# Designing a minibinder against bacterial shikimate kinase

Target, bacterial shikimate kinase: MHDLSPSLKNKSIFLTGFMGTGKSTIGLALAQKLNRPFIDMDAVLEKKLKSKIATIFKKKGEAFFRDEETKLLLNLVNNAPAVISTGGGIVLRAQNRALLKRGLWINLNTSSAIIEKRIEQEHTRPLLPKTKRRQVIETLLNSRRPFYALAPFQINTDSLAVDAIIHPILRVLKCHKSK

Starting minibinder: MTAWSIVLRILELLAFESADEARDYLEANAGKISRSDADKLFAALAEYRDSGDVDRLLELAEEFKRRE

The two are predicted to dock like this:
Amino acid sequence: MHDLSPSLKNKSIFLTGFMGTGKSTIGLALAQKLNRPFIDMDAVLEKKLKSKIATIFKKKGEAFFRDEETKLLLNLVNNAPAVISTGGGIVLRAQNRALLKRGLWINLNTSSAIIEKRIEQEHTRPLLPKTKRRQVIETLLNSRRPFYALAPFQINTDSLAVDAIIHPILRVLKCHKSK
Amino acid sequence: MTAWSIVLRILELLAFESADEARDYLEANAGKISRSDADKLFAALAEYRDSGDVDRLLELAEEFKRRE
């Protein structure tokens, strides 16, 4: 792990991706391997605002949440390096994409079928009919996919073999140093 | 804010939260889009609440996407 260049030691790693792509699991494991803090932006925002994100949207509006999300992202880009799991919608705002590019921006992608399976396994029973859940997830993914695709680095997480996912990420960090 | 962004959020809230949250979101944001689009979304959400059928919402998502 000491192959990181000095410039990579000064850069945070931002993980983007839709819900169910493994951002928190992969991010925590990566942070441990790099001996860096792990930060979950959604958890930080919920703690700061003392509310669940859905309630924030209802009471204060989506624009308010996105402004708070952008403020936190700017702060994190300027602070000590960490591994950061971002919210699934962070990529929608051009300002956020510019901030993500100031760090090492890695997008985790997963097929809609696997996302559906992981969401069902984790705890929440979807309200949608089973026959339509994948179609709705795919519609949501497709709307965001052009923005996720802008990340310089793309890692598939259909398999959650964490070590197998982290190895390509560590290789990216080594190659960035070489350049 | 566009009708497309609103219908996508409604679908997300239906998939991961609740129909009540989707309705509250639409009520809070309906004034930010045309009356015609808002009326279509309210009708489609009512159809979903009555029958569990999300097809009209998915059709509106494609319709609104084409206008972007």

All structures and binding effects described here are computed rather than measured, and would need to be confirmed by experiment.

## Round 1: R9V + A61S

With R9V + A61S, the modelled interaction gets weaker. The binder's Arg9 lies against target Phe57 and forms a salt bridge with Glu62, although it also sits near the target's like-charged Arg66 and Arg144. The short valine gives up both the packing and the bridge, which probably explains the loss. Binder position 61 only grazes target Thr139 as either alanine or serine. The starting sequence remains the working design.

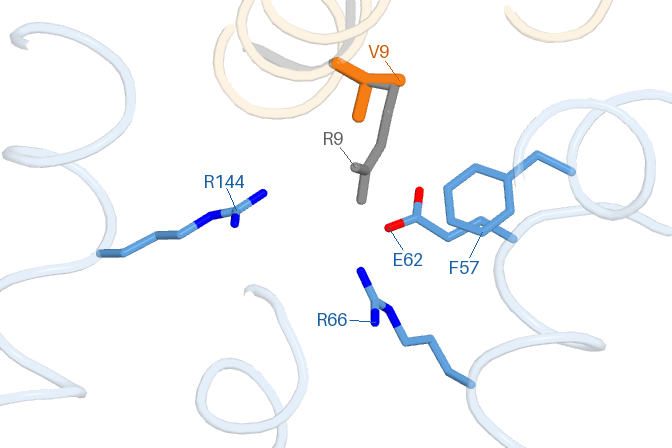
R9V, with the old side chain in gray, the new one in orange, and target Phe57, Glu62, Arg66 and Arg144 in blue. The close-ups each come from a single predicted structure, whose polar contacts are dashed; the discussion ignores those that don't recur across predictions.

## Round 2: L14I + F16A + Y25R

Predicted affinity decreases sharply with L14I + F16A + Y25R, and the binder can no longer be placed reliably. In the working design, Phe16 nestles among target Phe18, Met19 and Ile119, Tyr25 hydrogen-bonds to target Glu62, and Leu14 makes only marginal contact. Removing the ring from that hydrophobic cluster is a likely cause, though the three swaps cannot be separated.

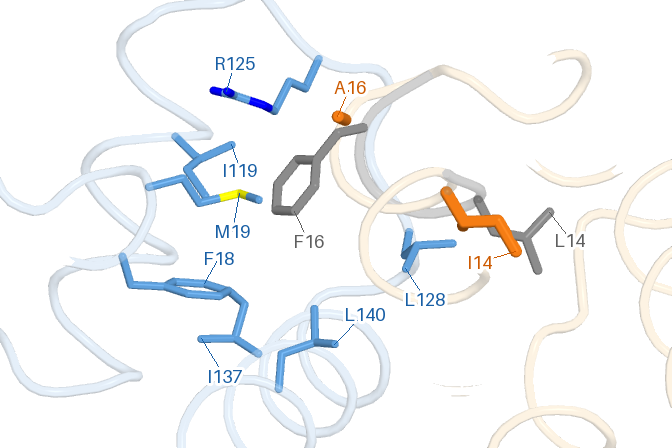
F16A and L14I, with target residues including Phe18, Met19, Ile119 and Leu128.

## Round 3: E12A + A61P

E12A + A61P weakens the modelled interaction. At binder position 12, alanine still contacts target Leu140 but cannot replace the salt bridge to Arg144. The binder's new Pro61 meets target Thr139, yet proline tends to strain a helix. Elsewhere, binder Ala15 and Phe16 gain contacts with target Val136 and Ile137, respectively, while binder Val54 loses Val136. The missing charge pair, the proline or both may be responsible.

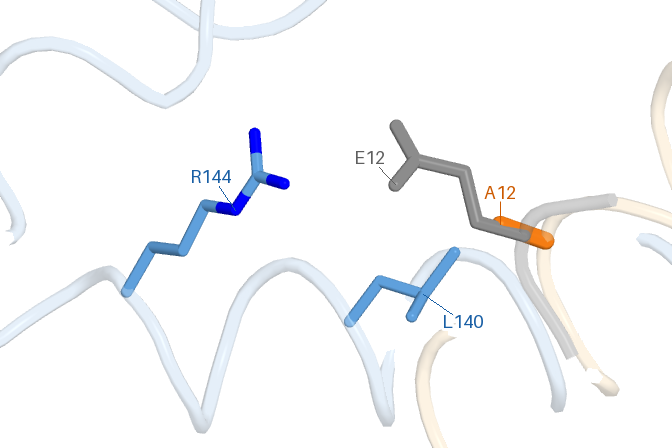
E12A beside target Leu140 and Arg144.

## Round 4: E12D + E21T + Y48H

E12D + E21T + Y48H brings a large decrease in predicted affinity and leaves the binding mode uncertain. Aspartate keeps the charge of binder Glu12 but may be too short to reach target Arg144. Histidine may likewise fail to replace binder Tyr48, which hydrogen-bonds to the backbone of target Leu127 and rests on Leu128. Binder Glu21 only brushes target Ala54, so it has less to lose.

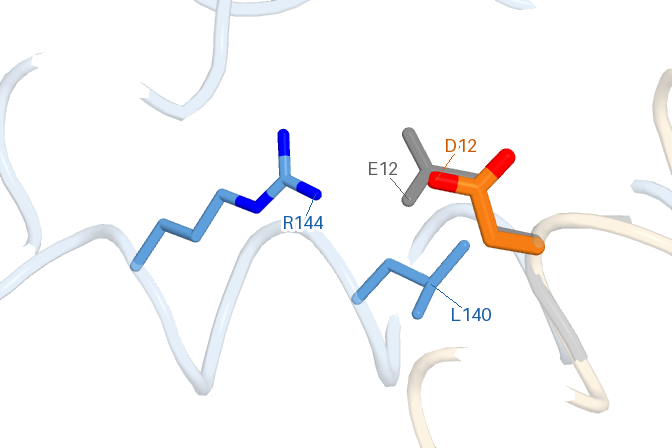
E12D beside target Leu140 and Arg144.

## Round 5: E21Q + A61F

After E21Q + A61F, predicted affinity decreases. Binder position 21 stays in faint contact with target Ala54. On helix 4, the binder's Phe61 now leans on target Thr139, while its Val54 loses contact with target Val136. The bulky ring may shift that helix, but the charge removed at position 21 could also matter.

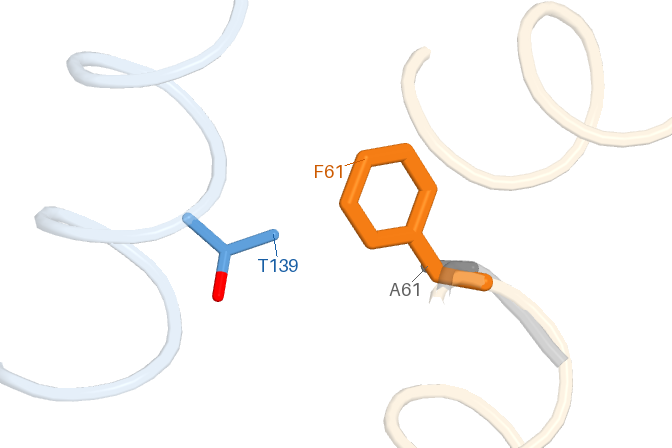
A61F next to target Thr139.

## Round 6: F16Y + F42Y

F16Y + F42Y makes the modelled interaction weaker. Binder Tyr16 keeps the same target partners as phenylalanine (Phe18, Met19 and Ile119), and binder position 42 has no lasting contact either way. The contacts do not explain the result, though placing a hydroxyl in a hydrophobic pocket may carry a cost.

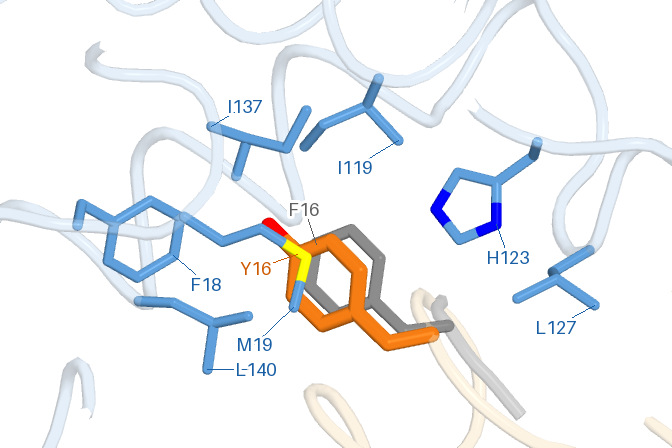
F16Y among target residues including Phe18, Met19 and Ile119.

## Round 7: R9Y + A15L + N29Q

With R9Y + A15L + N29Q, the modelled interaction gets much stronger, and all three swaps enter the working design. Where binder Ala15 hardly reaches the target, Leu15 fits against its Leu128, Val136 and Ile137. Binder Tyr9 keeps the contact with target Phe57. It gives up the bridge to target Glu62 but also removes a positive charge from beside Arg66 and Arg144.

On helix 2, the binder's Gln29 skims target Phe57 and Lys58, and its Glu21 gains a salt bridge to that lysine. Better hydrophobic filling and less repulsion are both plausible reasons, but no single swap can take the credit.

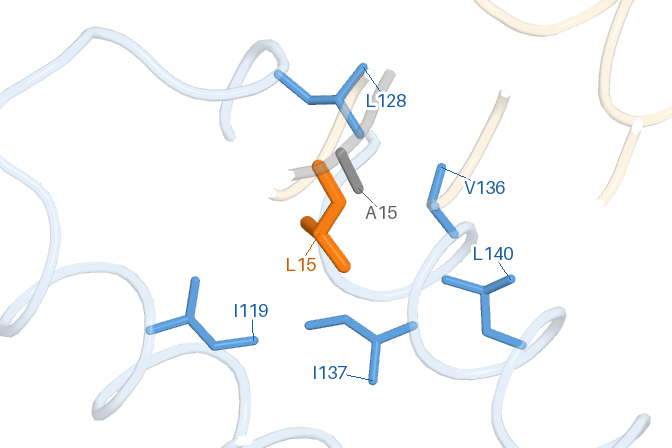
A15L with target Ile119, Leu128, Val136, Ile137 and Leu140.

## Round 8: L11F + E17R

L11F + E17R decreases predicted affinity steeply. Binder Leu11 contacts target Val136, and phenylalanine extends that to Thr139 and Leu140. However, binder Leu58 loses target Thr139, and binder Glu21 loses its bridge to target Lys58. The ring may crowd its neighbours, while the binder's new Arg17 brings a possibly repulsive charge near target Lys52. Extra contacts at one position need not improve the whole interface.

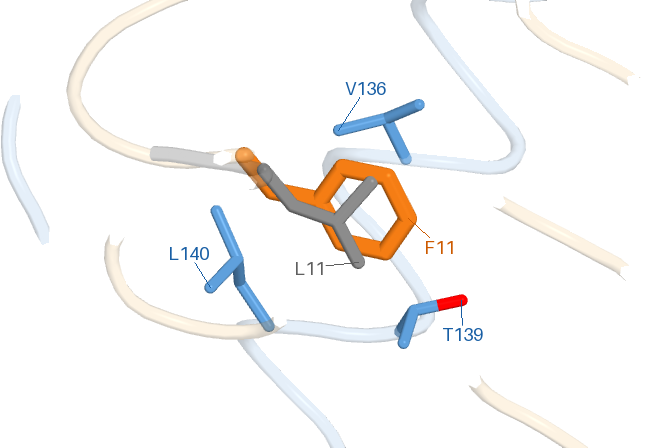
L11F against target Val136, Thr139 and Leu140.

## Round 9: E12A + Y25F + L58H

E12A + Y25F + L58H leaves the modelled interaction far weaker, with no dependable bound structure. Alanine again removes the binder charge that pairs with target Arg144. Histidine puts a polar ring where binder Leu58 lies along target Gln135, Val136 and Thr139. Binder Tyr25, which now rests on target Phe57, loses only its hydroxyl, so the other two swaps seem likelier causes.

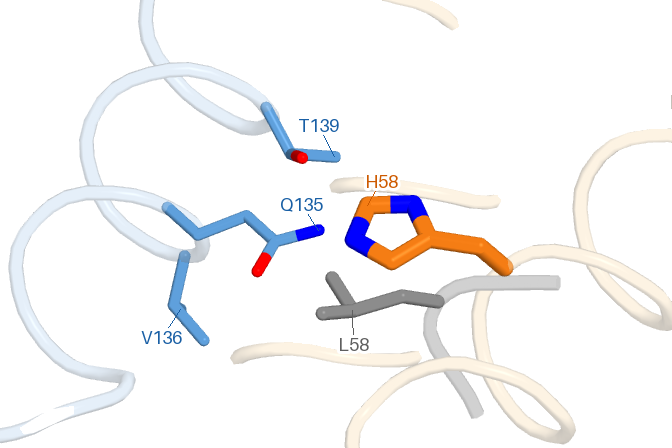
L58H, overlaid on the working design's pose, with target Gln135, Val136 and Thr139.

## Round 10: I6V + D24E

With I6V + D24E, predicted affinity increases, and both swaps are carried forward. Binder Glu24 keeps the salt bridge that aspartate makes with target Lys58, and its longer side chain also lies against the lysine. Binder position 6 has no persistent target contact before or after. The extra reach at position 24 is the more evident explanation, although Val6 could contribute through the binder's own fold.

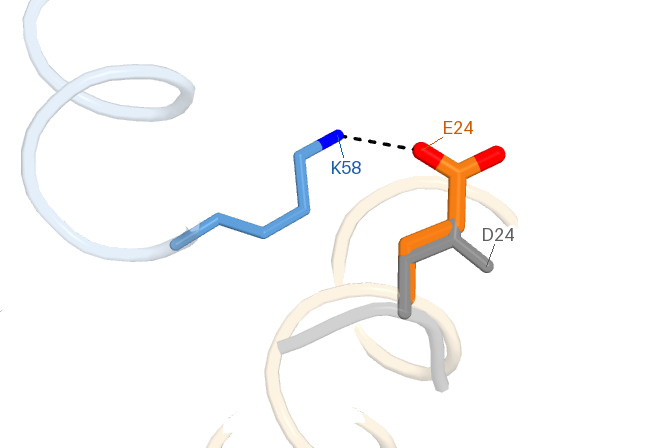
D24E beside target Lys58.

## Round 11: L11E + L15A + Q29I

L11E + L15A + Q29I greatly weakens the modelled interaction, and the binder's placement becomes unreliable. Glutamate puts a charge where binder Leu11 meets target Val136. Alanine trims binder Leu15, which now spans target Ile119, Leu128, Val136 and Ile137. Isoleucine cannot supply the side-chain hydrogen bond from binder Gln29 to the backbone of target Phe57. Each change could plausibly hurt.

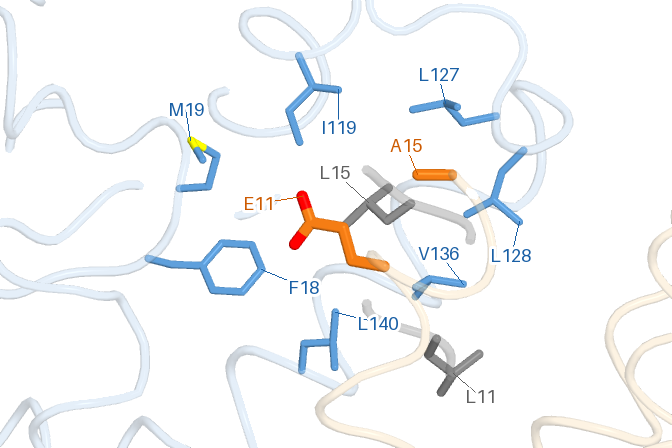
L11E and L15A, overlaid on the working design's pose, with target residues including Ile119, Leu128 and Val136.

## Round 12: Y9G + L11V + Y25N

For Y9G + L11V + Y25N, the decrease in predicted affinity is large. Both binder tyrosines rest on target Phe57, and neither replacement holds a stable contact. Binder Leu14 and Ala28 also lose target Leu128 and Lys58, respectively. Binder Val11 keeps target Val136 and adds Leu140, so the lost aromatic packing is the likelier cause, perhaps compounded by glycine loosening helix 1.

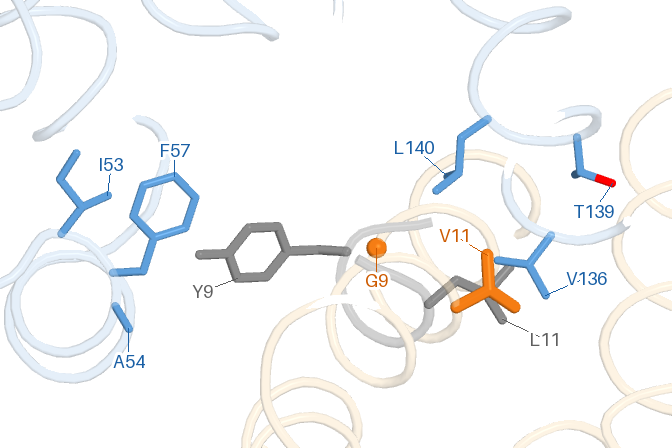
L11V and Y9G, with target residues including Phe57, Val136 and Leu140.

## Round 13: L8N + L11I

Under L8N + L11I, the modelled interaction gets much weaker. Binder Leu8 sits against target Leu140 and Ser143, whereas the polar asparagine scarcely reaches Leu140. At binder position 11, isoleucine trades target Val136 for Leu140. This face of helix 1 appears sensitive to polarity, side-chain shape or both.

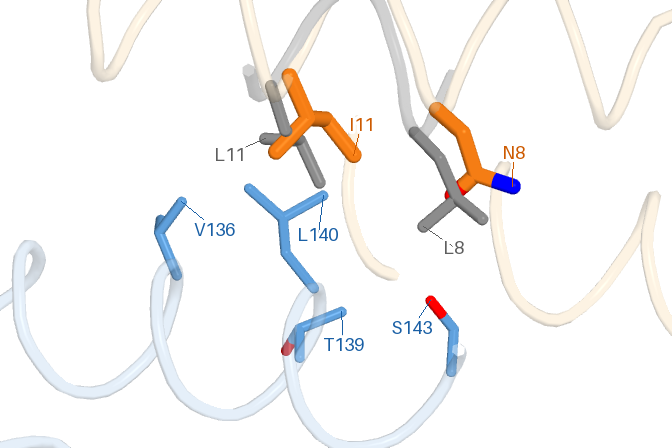
L11I and L8N facing target Val136, Thr139, Leu140 and Ser143.

## Round 14: L11R + L58M

L11R + L58M sharply decreases predicted affinity, and no trustworthy complex emerges. Both binder leucines contact target Val136, with Leu58 also meeting target Gln135. Methionine is a fairly conservative replacement, so the long, charged arginine on this hydrophobic surface is the main suspect.

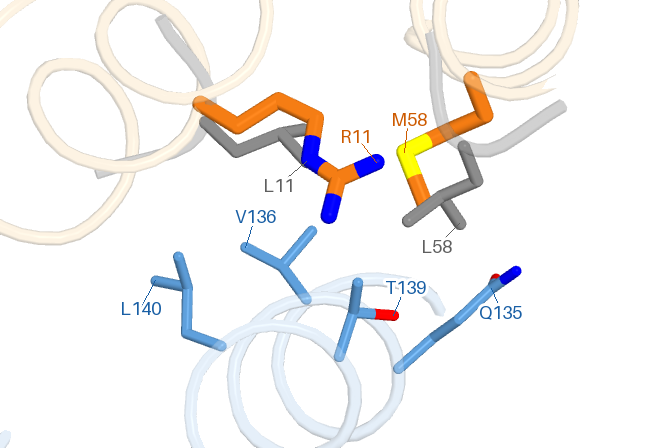
L58M and L11R with target Gln135, Val136, Thr139 and Leu140.

## Round 15: E12K + Q29L + L58E

With E12K + Q29L + L58E, the modelled interaction is far weaker and its geometry unresolved. Lysine reverses the binder charge facing target Arg144, leucine removes the amide that bonds to the backbone of target Phe57, and glutamate introduces a charge beside target Val136. All three look chemically mismatched, and their shares of the loss are unknown.

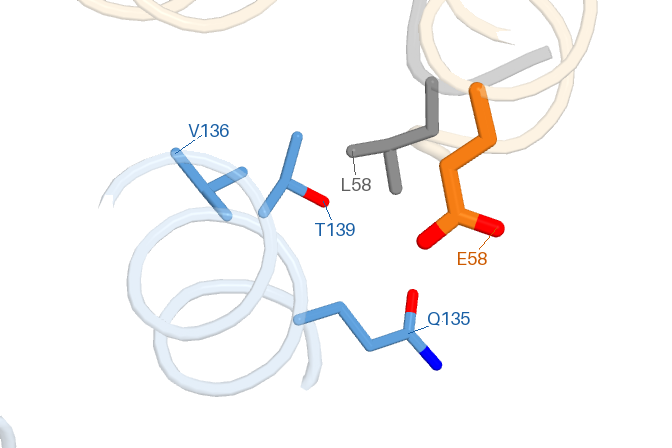
L58E, overlaid on the working design's pose, with target Gln135, Val136 and Thr139.

## Round 16: L13Q + E21I + V54T

L13Q + E21I + V54T produces a large decrease in predicted affinity. Binder Ile21 cannot bridge to target Lys58, and binder Thr54 keeps target Leu128 and Val136 but loses Lys132. Binder position 13 gives up only a glancing contact with target Ala54. Elsewhere, the binder's Leu15 gains target Arg133, while its Tyr48 loses the hydrogen bond to target Leu127. The two lost polar links may account for much of the drop.

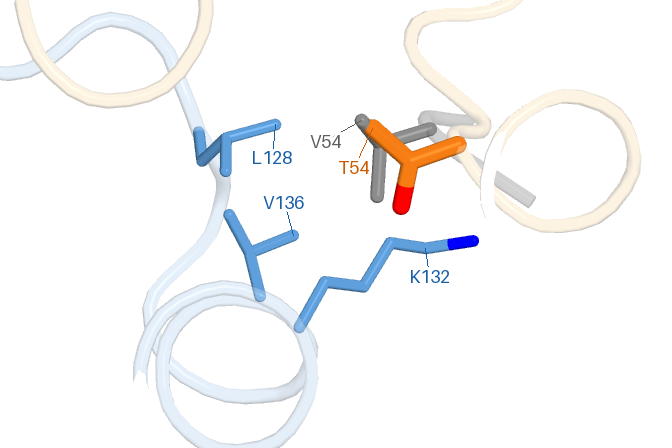
V54T among target Leu128, Lys132 and Val136.

## Round 17: F16Y + D53I + D55T

After F16Y + D53I + D55T, the modelled interaction gets much weaker. Binder Tyr16 gains a hydrogen bond to the backbone of target Met19 but loses contact with Phe18. The other swaps remove two binder acids near target Lys132, including its salt-bridge partner, Asp55. That may be why the loss exceeds the one in round 6, although the working design has also changed since then.

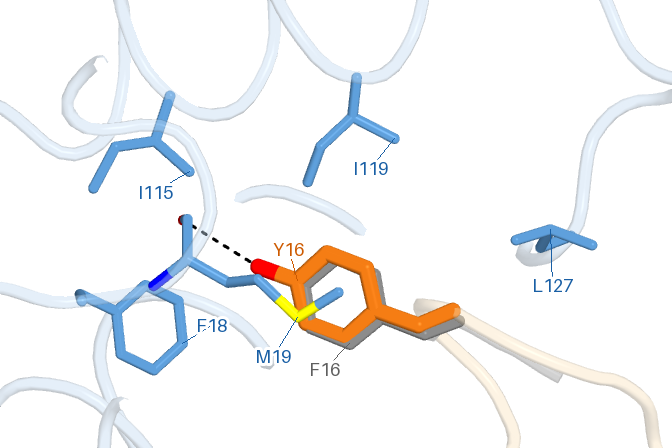
F16Y with target Phe18, Met19, Ile115, Ile119 and Leu127.

## Round 18: L8H + F16W

L8H + F16W decreases predicted affinity. Binder His8 stays against target Leu140 and hydrogen-bonds to Ser143, and binder Leu11 also picks up Leu140. Binder Trp16 retains target Met19 and Ile119 but loses Phe18. A poorer fit of the larger ring, or the added polarity at position 8, may outweigh the new contacts.

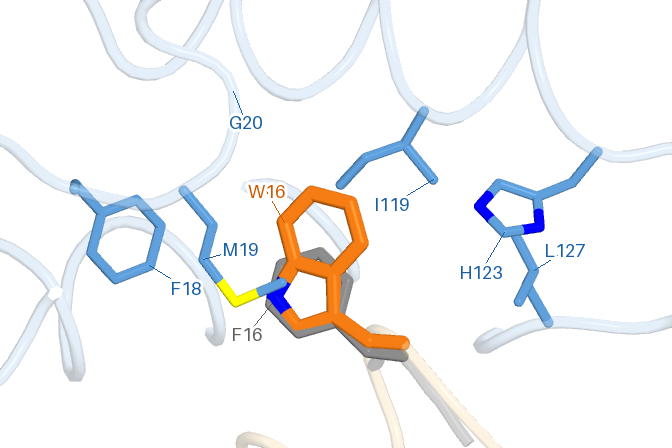
F16W among target residues including Phe18, Met19 and Ile119.

## The final design

The best design overall is the working design from round 10. It carries I6V + R9Y + A15L + D24E + N29Q, its interface is modelled with confidence, and its predicted affinity is far higher than that of the start.

Final sequence: MTAWSVVLYILELLLFESADEAREYLEAQAGKISRSDADKLFAALAEYRDSGDVDRLLELAEEFKRRE

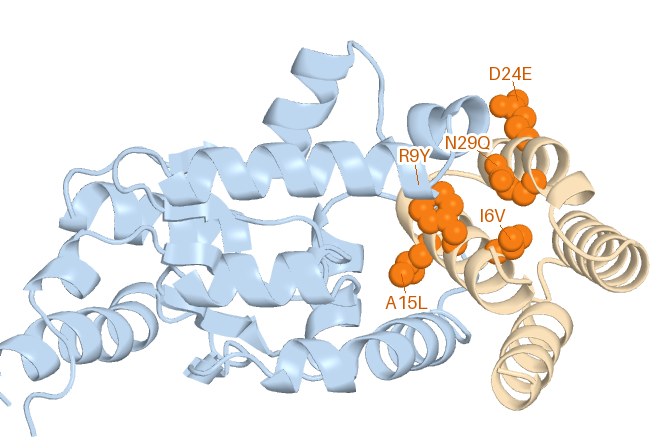
The final complex, with the target in pale blue, the binder in pale orange, and side chains that differ from the start as orange spheres.

## What this target wants from a binder

The predictions favor a hydrophobic face on binder helix 1. Leu8 and Leu11 cover target Leu140 and Val136, with binder Trp4 alongside on target Ser143. Binder Leu15 fills the space among target Ile119, Leu128, Val136 and Ile137, and binder Phe16 fits against target Phe18, Met19 and Ile119. The binder's Val54 and Leu58 extend this surface, while its aromatic residues at 9 and 25 meet target Phe57.

Around that core, the models favor binder acids opposite the target's basic residues: Glu12 for Arg144, Glu21 and Glu24 for Lys58, and Asp55 for Lys132. Binder Gln29 and Tyr48 add hydrogen bonds to the target backbone at Phe57 and Leu127.

Because every round combines swaps, advice on single positions is an inference. The predictions disfavor designs that put polar or charged side chains at binder positions 8, 11 or 58, shrink the residues at 9, 15 or 25, or remove the salt-bridging acids. Even hydrophobic substitutes for Leu11 and aromatic substitutes for Phe16 appear only in designs with lower predicted affinity, so both residues are best kept.